# Side-chain substitutions in a nanobody against the N-terminal domain of RapH

## The target surface and the starting interface

A glutamate in a short loop between two helices gave this site its character. It was the second of four consecutive acidic residues, so a binder approaching the loop met concentrated negative charge, with hydrophobic side chains close by on the helices. The target was the RapH N-terminal domain-containing protein from Bacillus altitudinis, and the binder was a nanobody. All structures and outcomes described here were computed, not measured, and experiments might disagree with them.

Target sequence: MASIPSPVVAIKINEWYKHIKRFNVKEAQKLREEVRKEINVMEEDEQAVLYFQLMEFRHQLMTDYVQPSKEPLEKSDYLKAIEGQGKKMSAIILF

Starting nanobody sequence: DVQLQASGGGSVQAGGSLRLSCVASQNISSFRSVGWYRQVPGSQRERVALIIKGMTMYAGSVEGRFTISRDNAKNSIYLQMNNLKPEDSAVYYCRARDGKSYWGQGTQVTVSS

This is the structural model for those sequences.
Amino acid sequence: MASIPSPVVAIKINEWYKHIKRFNVKEAQKLREEVRKEINVMEEDEQAVLYFQLMEFRHQLMTDYVQPSKEPLEKSDYLKAIEGQGKKMSAIILF
Amino acid sequence: DVQLQASGGGSVQAGGSLRLSCVASQNISSFRSVGWYRQVPGSQRERVALIIKGMTMYAGSVEGRFTISRDNAKNSIYLQMNNLKPEDSAVYYCRARDGKSYWGQGTQVTVSS
């Protein structure tokens, strides 16, 4: 099976983010499932993987926001990785 | 020049667990990525789990059931597989990559219903 170029997946992650920001829950969920499949056949690219994990976290925040009885959010693997680096957090990474 | 030896496969009933191991002949702690792949006859090998620069990734079909880990002191890569399903039946291959890829010889996992 031929691998998918990482820029192609990154473009789809951008579209996923657009729907997250607008709370288009159904469309965001559809794109999330597509990206989850594509990232497993994508060429290895640690920046694209990081971007994907950021977007998983943002998607979780969206779904938890619409679930008022839920427990507080657990930290994602992405947030744990950032905290473990001890670096100044980038506004791009969080937004 | 790096040899990977995979082991831990076998036959289990659905709902069971297995732990796969992959031992490297040399130190691979500085390698860019390590992972586990699986292949069913007649299909291409698919990525199941990956550690890349400290980040872990899983195929959606195994997320929540499988855990990849590594032990640098033992030059080993592991895949803990819980709540196994018949569709998990495959030959599992470990991979270590640092520019060049090195593959294990594979270990068979068979899950019966």
């Amino acid at each position: 099976m031929a691998s998918i170029p990482s820029p192609v997946v990154a473009i789809k992650i951008n579209e996923w983010y657009k729907h997250i920001k607008r709370f288009n829950v159904k469309e965001a969920q559809k794109l999330r499932e597509e990206v989850r499949k594509e990232i497993n056949v994508m060429e290895e690219d640690e920046q694209a993987v990081l971007y994907f994990q950021l977007m998983e976290f943002r998607h979780q925040l969206m779904t938890d926001y619409v679930q008022p009885s839920k427990e507080p959010l657990e930290k994602s693997d992405y947030l744990k990785a950032i905290e473990g680096q001890g670096k100044k957090m980038s506004a791009i990474i969080l937004f | 020049d790096v040899q990977l030896q995979a082991s831990g496969g076998g036959s289990v009933q659905a709902g069971g667990s297995l732990r796969l191991s992959c031992v490297a002949s040399q130190n691979i702690s500085s390698f860019r990525s390590v992972g586990w792949y699986r292949q069913v006859p007649g299909s291409q090998r698919e990525r199941v789990a990956l550690i890349i620069k400290g980040m872990t990734m899983y195929a959606g079909s195994v997320e929540g059931r499988f855990t990849i880990s590594r032990d640098n002191a033992k030059n080993s890569i592991y895949l803990q597989m819980n709540n196994l399903k018949p569709e998990d039946s495959a030959v599992y291959y470990c991979r270590a990559r640092d520019g060049k890829s090195y593959w294990g010889q594979g270990t068979q996992v068979t899950v019966s219903s």

Residues are numbered sequentially along each chain, so nanobody numbers do not follow an antibody scheme. The glutamate was target E44, flanked by E43, D45 and E46. In the starting model, binder R95 and R97 in CDR3 formed salt bridges with E44, and S33 in CDR1 hydrogen-bonded to it. R32, also in CDR1, formed a salt bridge with target E46. CDR2 covered the helices: binder I52, M55 and M57 lay against a patch including target I39, V49, L50 and F52, while binder L50 packed against E44 and K53 against E46. Framework R47 hydrogen-bonded to the target backbone at I39, N40 and M42, and E63 formed a salt bridge with target R36.

Each variant below was compared with the parent sequence, meaning the best design up to that point.

## CDR2 and CDR3 around E44

The first variant combined L50->H and M57->Y, both in CDR2, and was predicted to bind far worse than the parent sequence, which was retained. Binder L50 had packed against target E44, and M57 against I39, V49 and F52. The model gave no reliable placement for the variant, so its new contacts could not be read. A likely reason is that both replacements put polar groups where hydrophobic side chains had been.

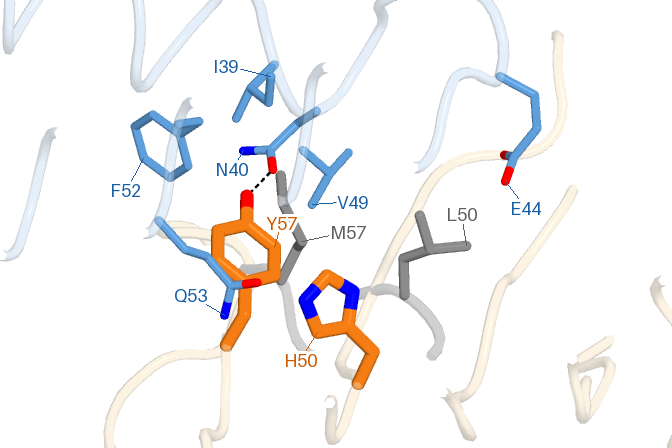
Close-up of L50->H and M57->Y with target residues I39, N40, E44, V49, F52 and Q53; the old side chains are gray, the new ones orange and the target's residues blue. Each close-up shows one of several predicted models, with close polar atoms joined by dashes; the text goes by what most predictions agree on, which may be fewer bonds.

The next variant carried S33->Y in CDR1 and R95->K in CDR3. It was predicted to destabilize the complex severely, and the parent sequence stood. Both original residues had engaged E44, S33 by a hydrogen bond and R95 by a salt bridge, and neither replacement could be placed with confidence. Lysine keeps the positive charge, so loss of charge cannot be the explanation; the much greater bulk of tyrosine may have been harder to fit.

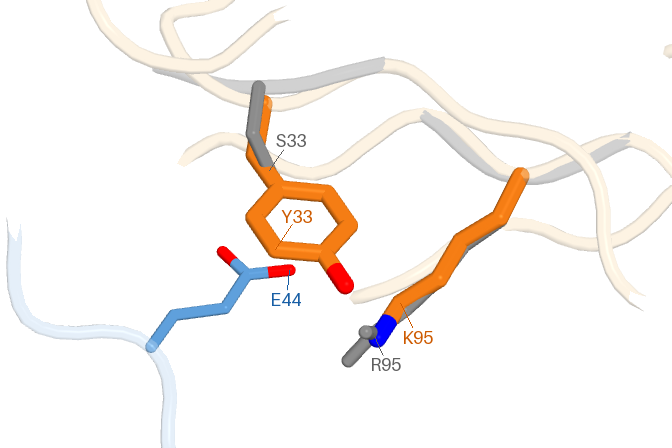
Close-up of S33->Y and R95->K beside target E44, with the variant laid onto the earlier design's pose.

## CDR2 over the helix

I52->L and M55->L were then introduced together in CDR2. This variant was predicted to bind better, and it became the new parent sequence. L52 kept its packing on target E44 and E46 but exchanged V49 for D45, while L55 kept E46, V49 and L50 and gave up Q53. Nearby, R47 lost its bond to the backbone of I39, and its own backbone gained one to N40. Contacts were traded more than added, so they do not clearly explain the gain.

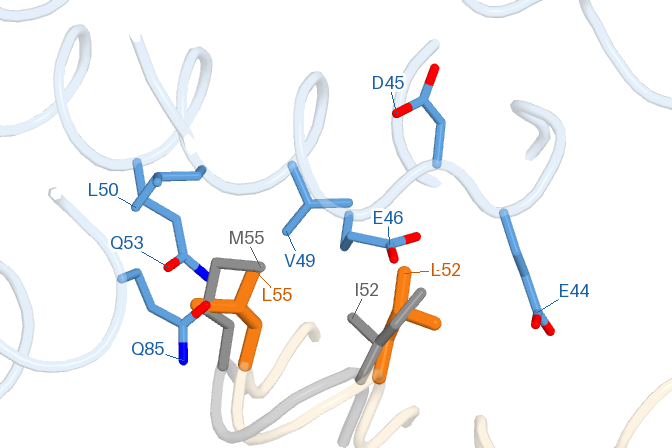
Close-up of I52->L and M55->L with target residues E44, D45, E46, V49, L50, Q53 and Q85.

The same two positions changed again in a variant with L52->S and L55->I, which was predicted to bind far worse; the leucines stayed. They had covered target E44, D45 and E46 from position 52, and E46, V49 and L50 from position 55. No dependable pose emerged for the replacements. Serine is small and polar, and probably could not supply the packing that leucine had provided at position 52.

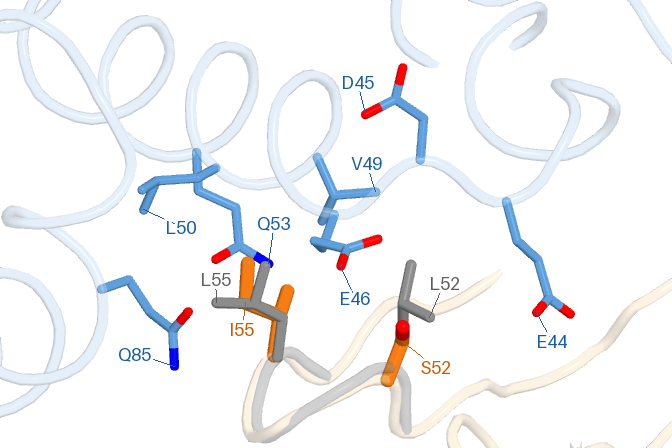
Close-up of L52->S and L55->I with target residues E44, D45, E46, V49, L50, Q53 and Q85, the variant laid onto the earlier design's pose.

L55->E was paired with R97->H in CDR3. The pair was predicted to destabilize the complex by a large margin, leaving the parent sequence unchanged. Binder L55 had rested on target E46, V49 and L50, and R97 had both packed against E44 and formed a salt bridge with it. The variant's own contacts remained unresolved. A glutamate at position 55 would bring negative charge towards target E46, which plausibly contributed.

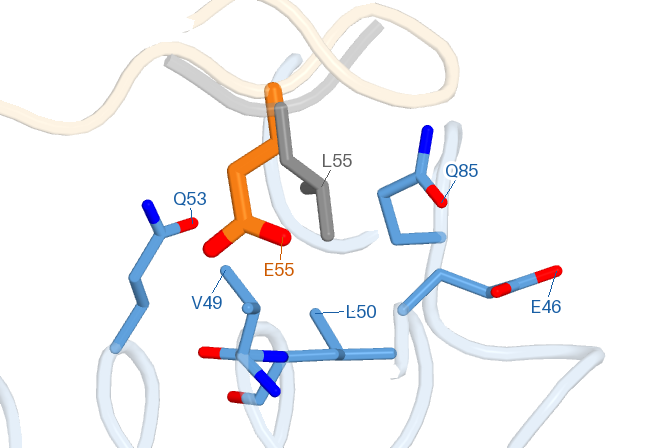
Close-up of L55->E with target residues E46, V49, L50, Q53 and Q85, the variant laid onto the earlier design's pose.

L52->I, which restored the starting residue at that position, was combined with R97->Y. The variant was predicted to bind worse, though not drastically so, and was not adopted. I52 regained target V49 and gave up D45, while Y97 made only slight contact with E44 in place of the arginine's salt bridge. R47 recovered its bond to the backbone of I39, but L55 no longer packed on E46. Loss of the positive charge at position 97 offers a reasonable explanation, although the change at position 52 may also have mattered.

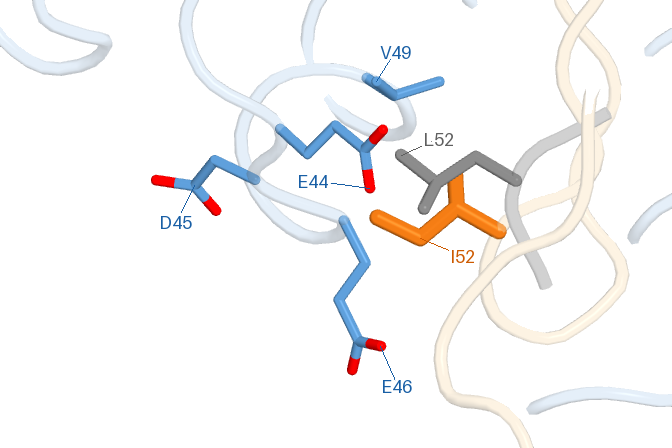
Close-up of L52->I with target residues E44, D45, E46 and V49.

A further variant joined L55->F to R97->E, and was predicted to bind far worse than the parent sequence, which was kept. The contacts at stake were again those of L55 with target E46, V49 and L50, and of R97 with E44. The prediction did not settle on a credible arrangement. Placing a glutamate at position 97 would set like charges against each other near E44, a probable source of trouble.

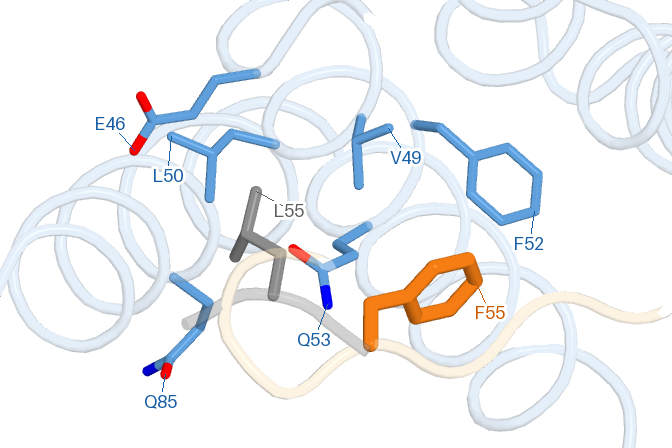
Close-up of L55->F with target residues E46, V49, L50, F52, Q53 and Q85.

## The flanks of CDR2 and the CDR1 arginine

L50->R and T56->V, both in CDR2, came next. Together they were predicted to destabilize the complex strongly, so neither was carried forward. Binder L50 had packed on target E44, and the backbone of T56 had hydrogen-bonded to target Q53; the new contacts could not be determined. A positive charge near E44 might have seemed suitable, but arginine is longer and far more polar than leucine and may not have fitted the same space.

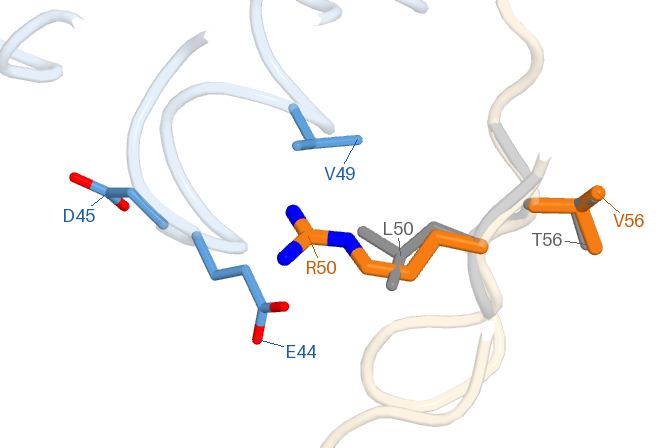
Close-up of L50->R and T56->V with target residues E44, D45 and V49, the variant laid onto the earlier design's pose.

The following variant contained R32->H in CDR1 and L55->S in CDR2. It was predicted to bind far worse, and the parent sequence remained in place. In that parent, the R32 side chain hydrogen-bonded to the backbone of E44 and formed a salt bridge with E46, while L55 packed on E46, V49 and L50. The variant yielded no trustworthy pose. Serine's small, polar side chain was probably a poor substitute for leucine on this patch.

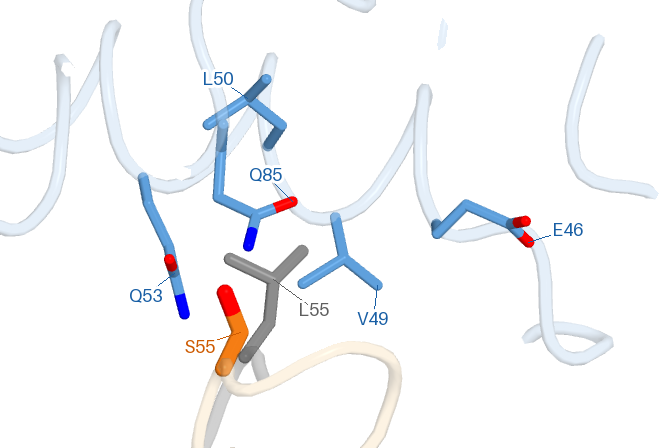
Close-up of L55->S with target residues E46, V49, L50, Q53 and Q85, the variant laid onto the earlier design's pose.

M57->S and Y58->L altered the far end of CDR2. The outcome was a large predicted loss of binding, and the parent sequence was retained. M57 had packed on target I39 and V49, whereas Y58 had made only marginal contact with N40. How the replacements would sit was left uncertain. The exchange of methionine for a much smaller, polar serine probably removed useful hydrophobic contact.

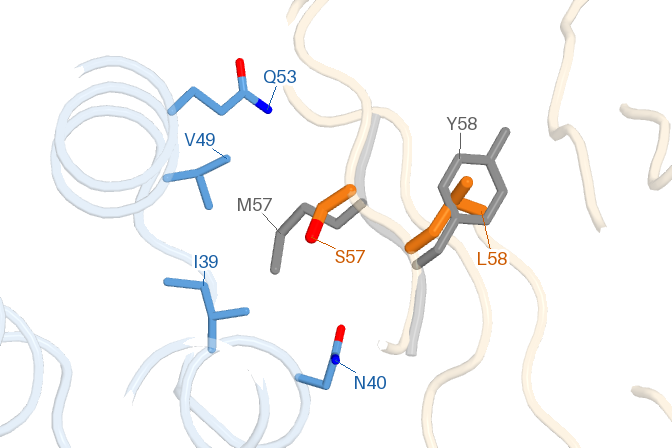
Close-up of M57->S and Y58->L with target residues I39, N40, V49 and Q53.

## Binder positions facing E46

R32->N in CDR1 was combined with K53->M in CDR2, and this variant was predicted to stabilize the complex. Both substitutions entered the parent sequence. N32 replaced the arginine's salt bridge with a hydrogen bond to E46 and packing against it. M53 kept the packing on E46, added target L50, and gained a backbone hydrogen bond to Q53. The whole pose shifted: L52 reached V49 and L55 reached I39 and F52, while contacts from Y37 to M1, from the backbone of R47 to N40 and from L52 to D45 disappeared. The hydrophobic character of methionine probably suited target L50 better than a charged lysine.

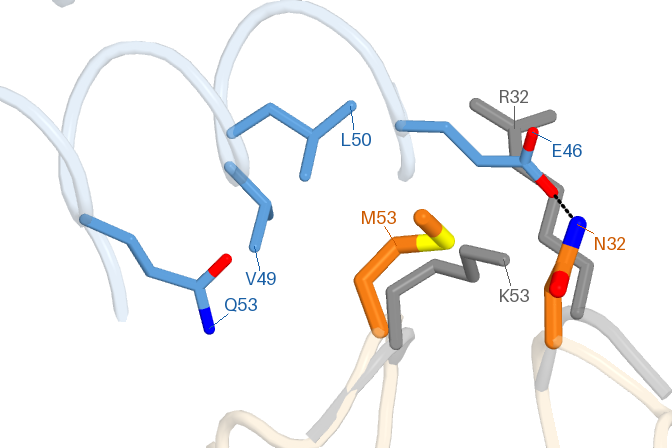
Close-up of R32->N and K53->M with target residues E46, V49, L50 and Q53, the old binder laid onto the new pose.

In the next variant, L52->F and M53->F placed two aromatic rings side by side. It was predicted to bind far worse, and both were discarded. F52 touched more of the target than L52 had, adding D45 and E46 to E44 and V49. F53, however, kept only E46, losing target L50 and the backbone bond to Q53, and N32 lost its hydrogen bond and packing with E46. A new hydrogen bond from E63 to N40 did not offset this in the prediction. The bulk of the paired rings may have disturbed the neighbouring contacts.

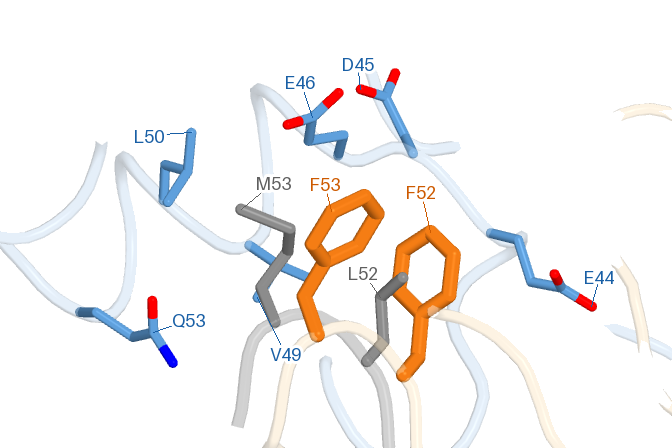
Close-up of L52->F and M53->F with target residues E44, D45, E46, V49, L50 and Q53.

L50->R was then tried with G54->Q. This pairing was predicted to destabilize the complex greatly, and the parent sequence was unchanged. Binder L50 had packed on E44, while G54 had only grazed target Q53, and the variant's contacts could not be assigned. As before, a long charged side chain was probably ill suited to the place of a compact hydrophobic one.

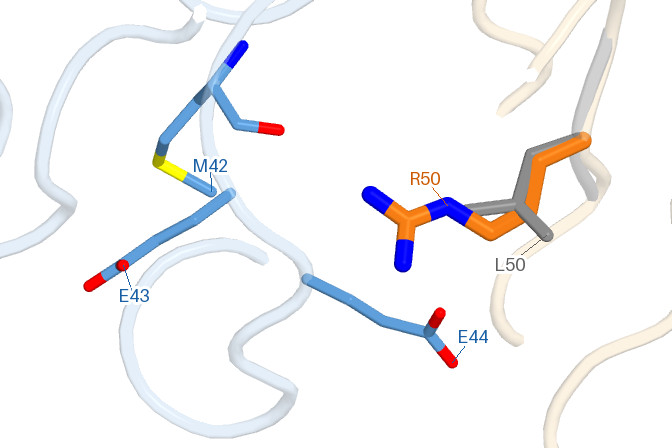
Close-up of L50->R with target residues M42, E43 and E44, the variant laid onto the earlier design's pose.

## The outer face of CDR2

A variant with M53->L and T56->R was predicted to bind better, and both residues were carried forward. L53 kept its packing on target E46 and L50 and its backbone hydrogen bond to Q53, and also reached Q85. R56, like T56 before it, made only slight contact with N40, but E63 gained a hydrogen bond to that asparagine. Leucine remained hydrophobic and compact at position 53, which may have favored the added packing; the contribution of R56 is not evident from its contacts.

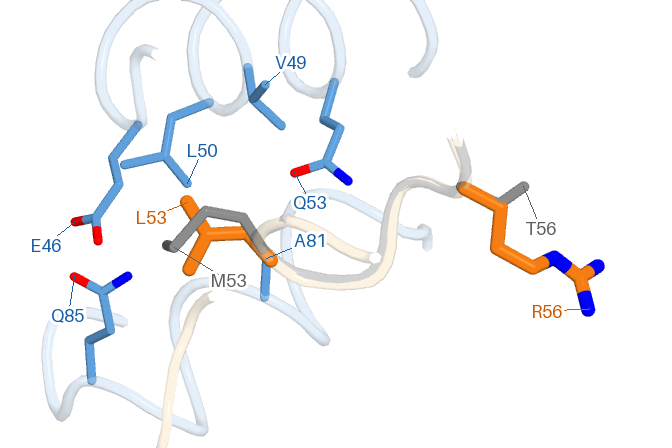
Close-up of M53->L and T56->R with target residues E46, V49, L50, Q53, A81 and Q85, the old binder laid onto the new pose.

L53->F and L55->I followed, and the variant was predicted to bind far worse than the new parent sequence, which was kept. L53 had contacted target E46, L50, Q85 and Q53, and L55 had packed on I39, V49 and F52. None of the new contacts could be assigned with confidence. Both replacements were hydrophobic, so polarity does not account for the loss; side-chain shape is a more likely cause.

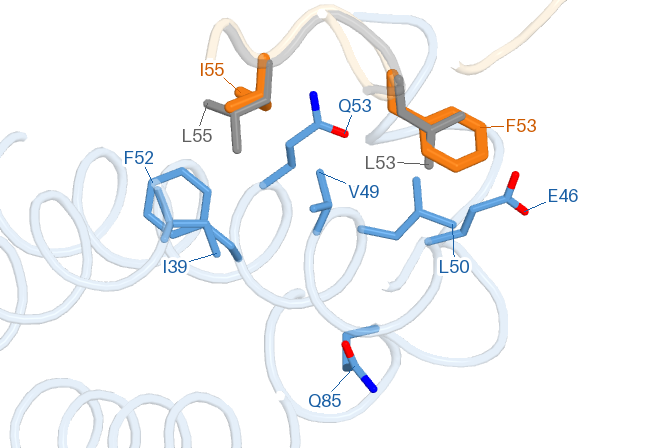
Close-up of L53->F and L55->I with target residues I39, E46, V49, L50, F52, Q53 and Q85.

L52->G and L53->Q changed adjacent positions at the center of CDR2. They were predicted to destabilize the complex severely, and the leucines were retained. L52 had packed on target E44, E46 and V49, and L53 on E46, L50 and Q85, with a backbone hydrogen bond to Q53. The model offered no clear replacement for these contacts. Glycine has no side chain with which to pack, a probable part of the loss.

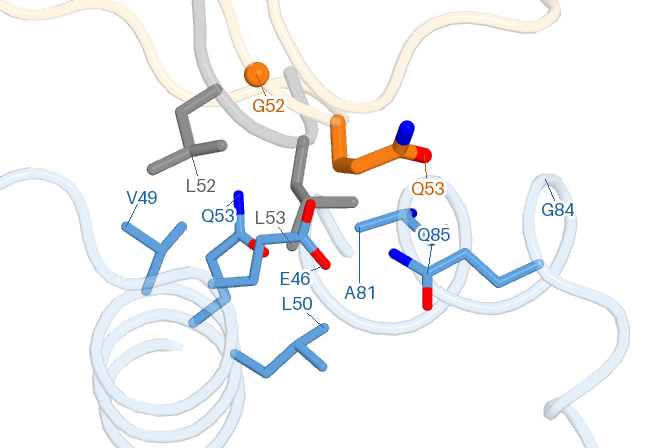
Close-up of L52->G and L53->Q with target residues E46, V49, L50, Q53, A81, G84 and Q85, the variant laid onto the earlier design's pose.

N32->P in CDR1 and Y58->F in CDR2 formed the next variant, which was predicted to bind about as well as the parent sequence. It was not carried forward. P32 lost the hydrogen bond to E46 but still packed on E46 and Q85, and F58 retained the backbone hydrogen bond to N40. The preserved packing may have been enough to compensate for the missing polar contact.

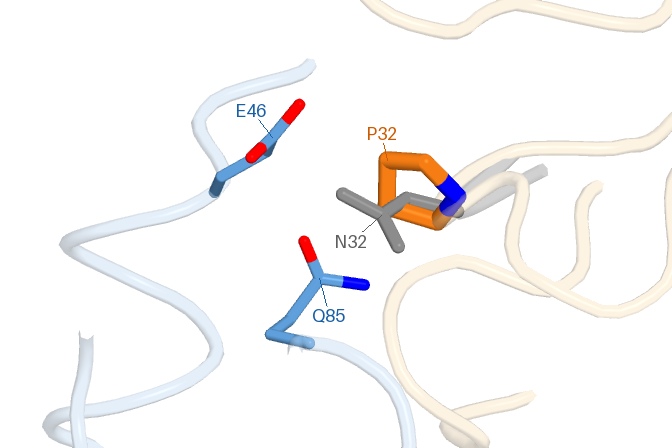
Close-up of N32->P with target residues E46 and Q85.

The last variant combined G54->R with R56->S. It was predicted to bind worse, and the parent sequence stood. R54 grazed target Q53 much as G54 had, and S56 stayed at the margin of N40 as R56 had. The listed contacts therefore do not explain the result.

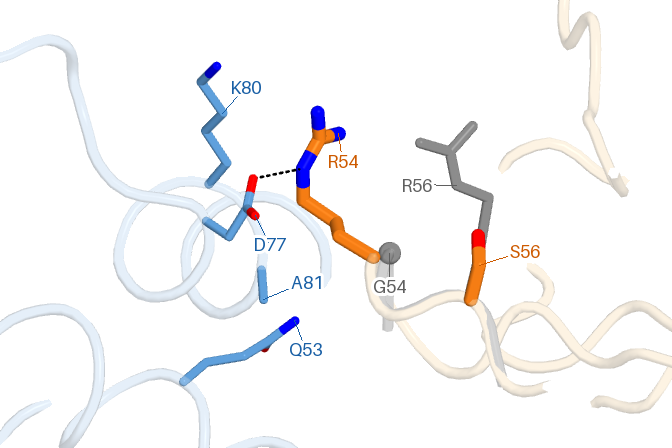
Close-up of G54->R and R56->S with target residues Q53, D77, K80 and A81.

## The final complex

The best design was therefore the parent sequence containing N32, L52, L53, L55 and R56. It was predicted to bind far better than the starting nanobody, although its modelled interface carried only moderate confidence.

Final nanobody sequence: DVQLQASGGGSVQAGGSLRLSCVASQNISSFNSVGWYRQVPGSQRERVALILLGLRMYAGSVEGRFTISRDNAKNSIYLQMNNLKPEDSAVYYCRARDGKSYWGQGTQVTVSS

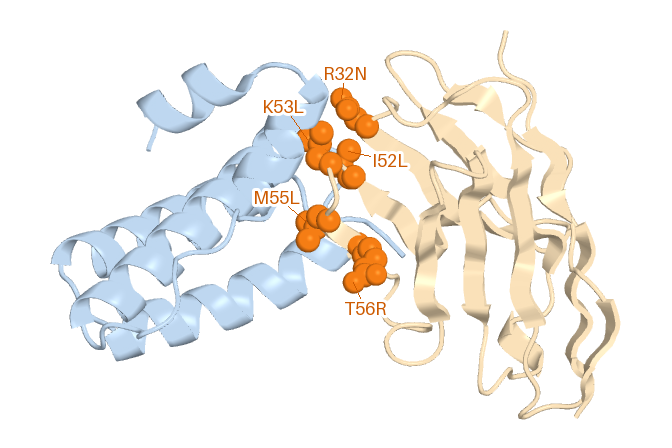
The whole final complex, with the target pale blue, the binder pale orange and the side chains that differ from the start shown as orange spheres.

## What this surface wants from a binder

The predictions favored a hydrophobic CDR2 set against the target helices, with polar and positively charged groups around the acidic loop. Substitutions were always tested in pairs, so the lessons for single positions remain tentative.

Leucine was favored at binder positions 52, 53 and 55, where it covered target I39, V49, L50 and F52 and the flank of E46. Polar replacements at these positions all occurred in much weaker predicted binders, as did phenylalanine. Isoleucine at position 55 fared equally badly in both of its pairings, so hydrophobicity alone did not seem sufficient. Binder L50 and M57 are also best kept: histidine or arginine at position 50, and tyrosine or serine at position 57, appeared only in variants with large predicted losses.

Around E44, the predictions favored keeping arginine at positions 95 and 97. Tyrosine, histidine and glutamate at position 97 all accompanied weaker predicted binding, and even the charge-preserving lysine at position 95 did so when paired with S33->Y. Keeping the small S33 is the cautious choice. R47 and E63, which reached the N40 region from the framework, were never varied and are reasonable to preserve.

Position 32 did not require a positive charge. Asparagine was part of an improved pair, and proline part of a neutral one, both packing on E46; histidine appeared only in a much weaker pairing. Phenylalanine at position 58 also seemed tolerable, since the contact there came from the backbone. Arginine at position 56 belonged to an improved pair, but its own role was unclear, and the predictions gave no support for replacing G54.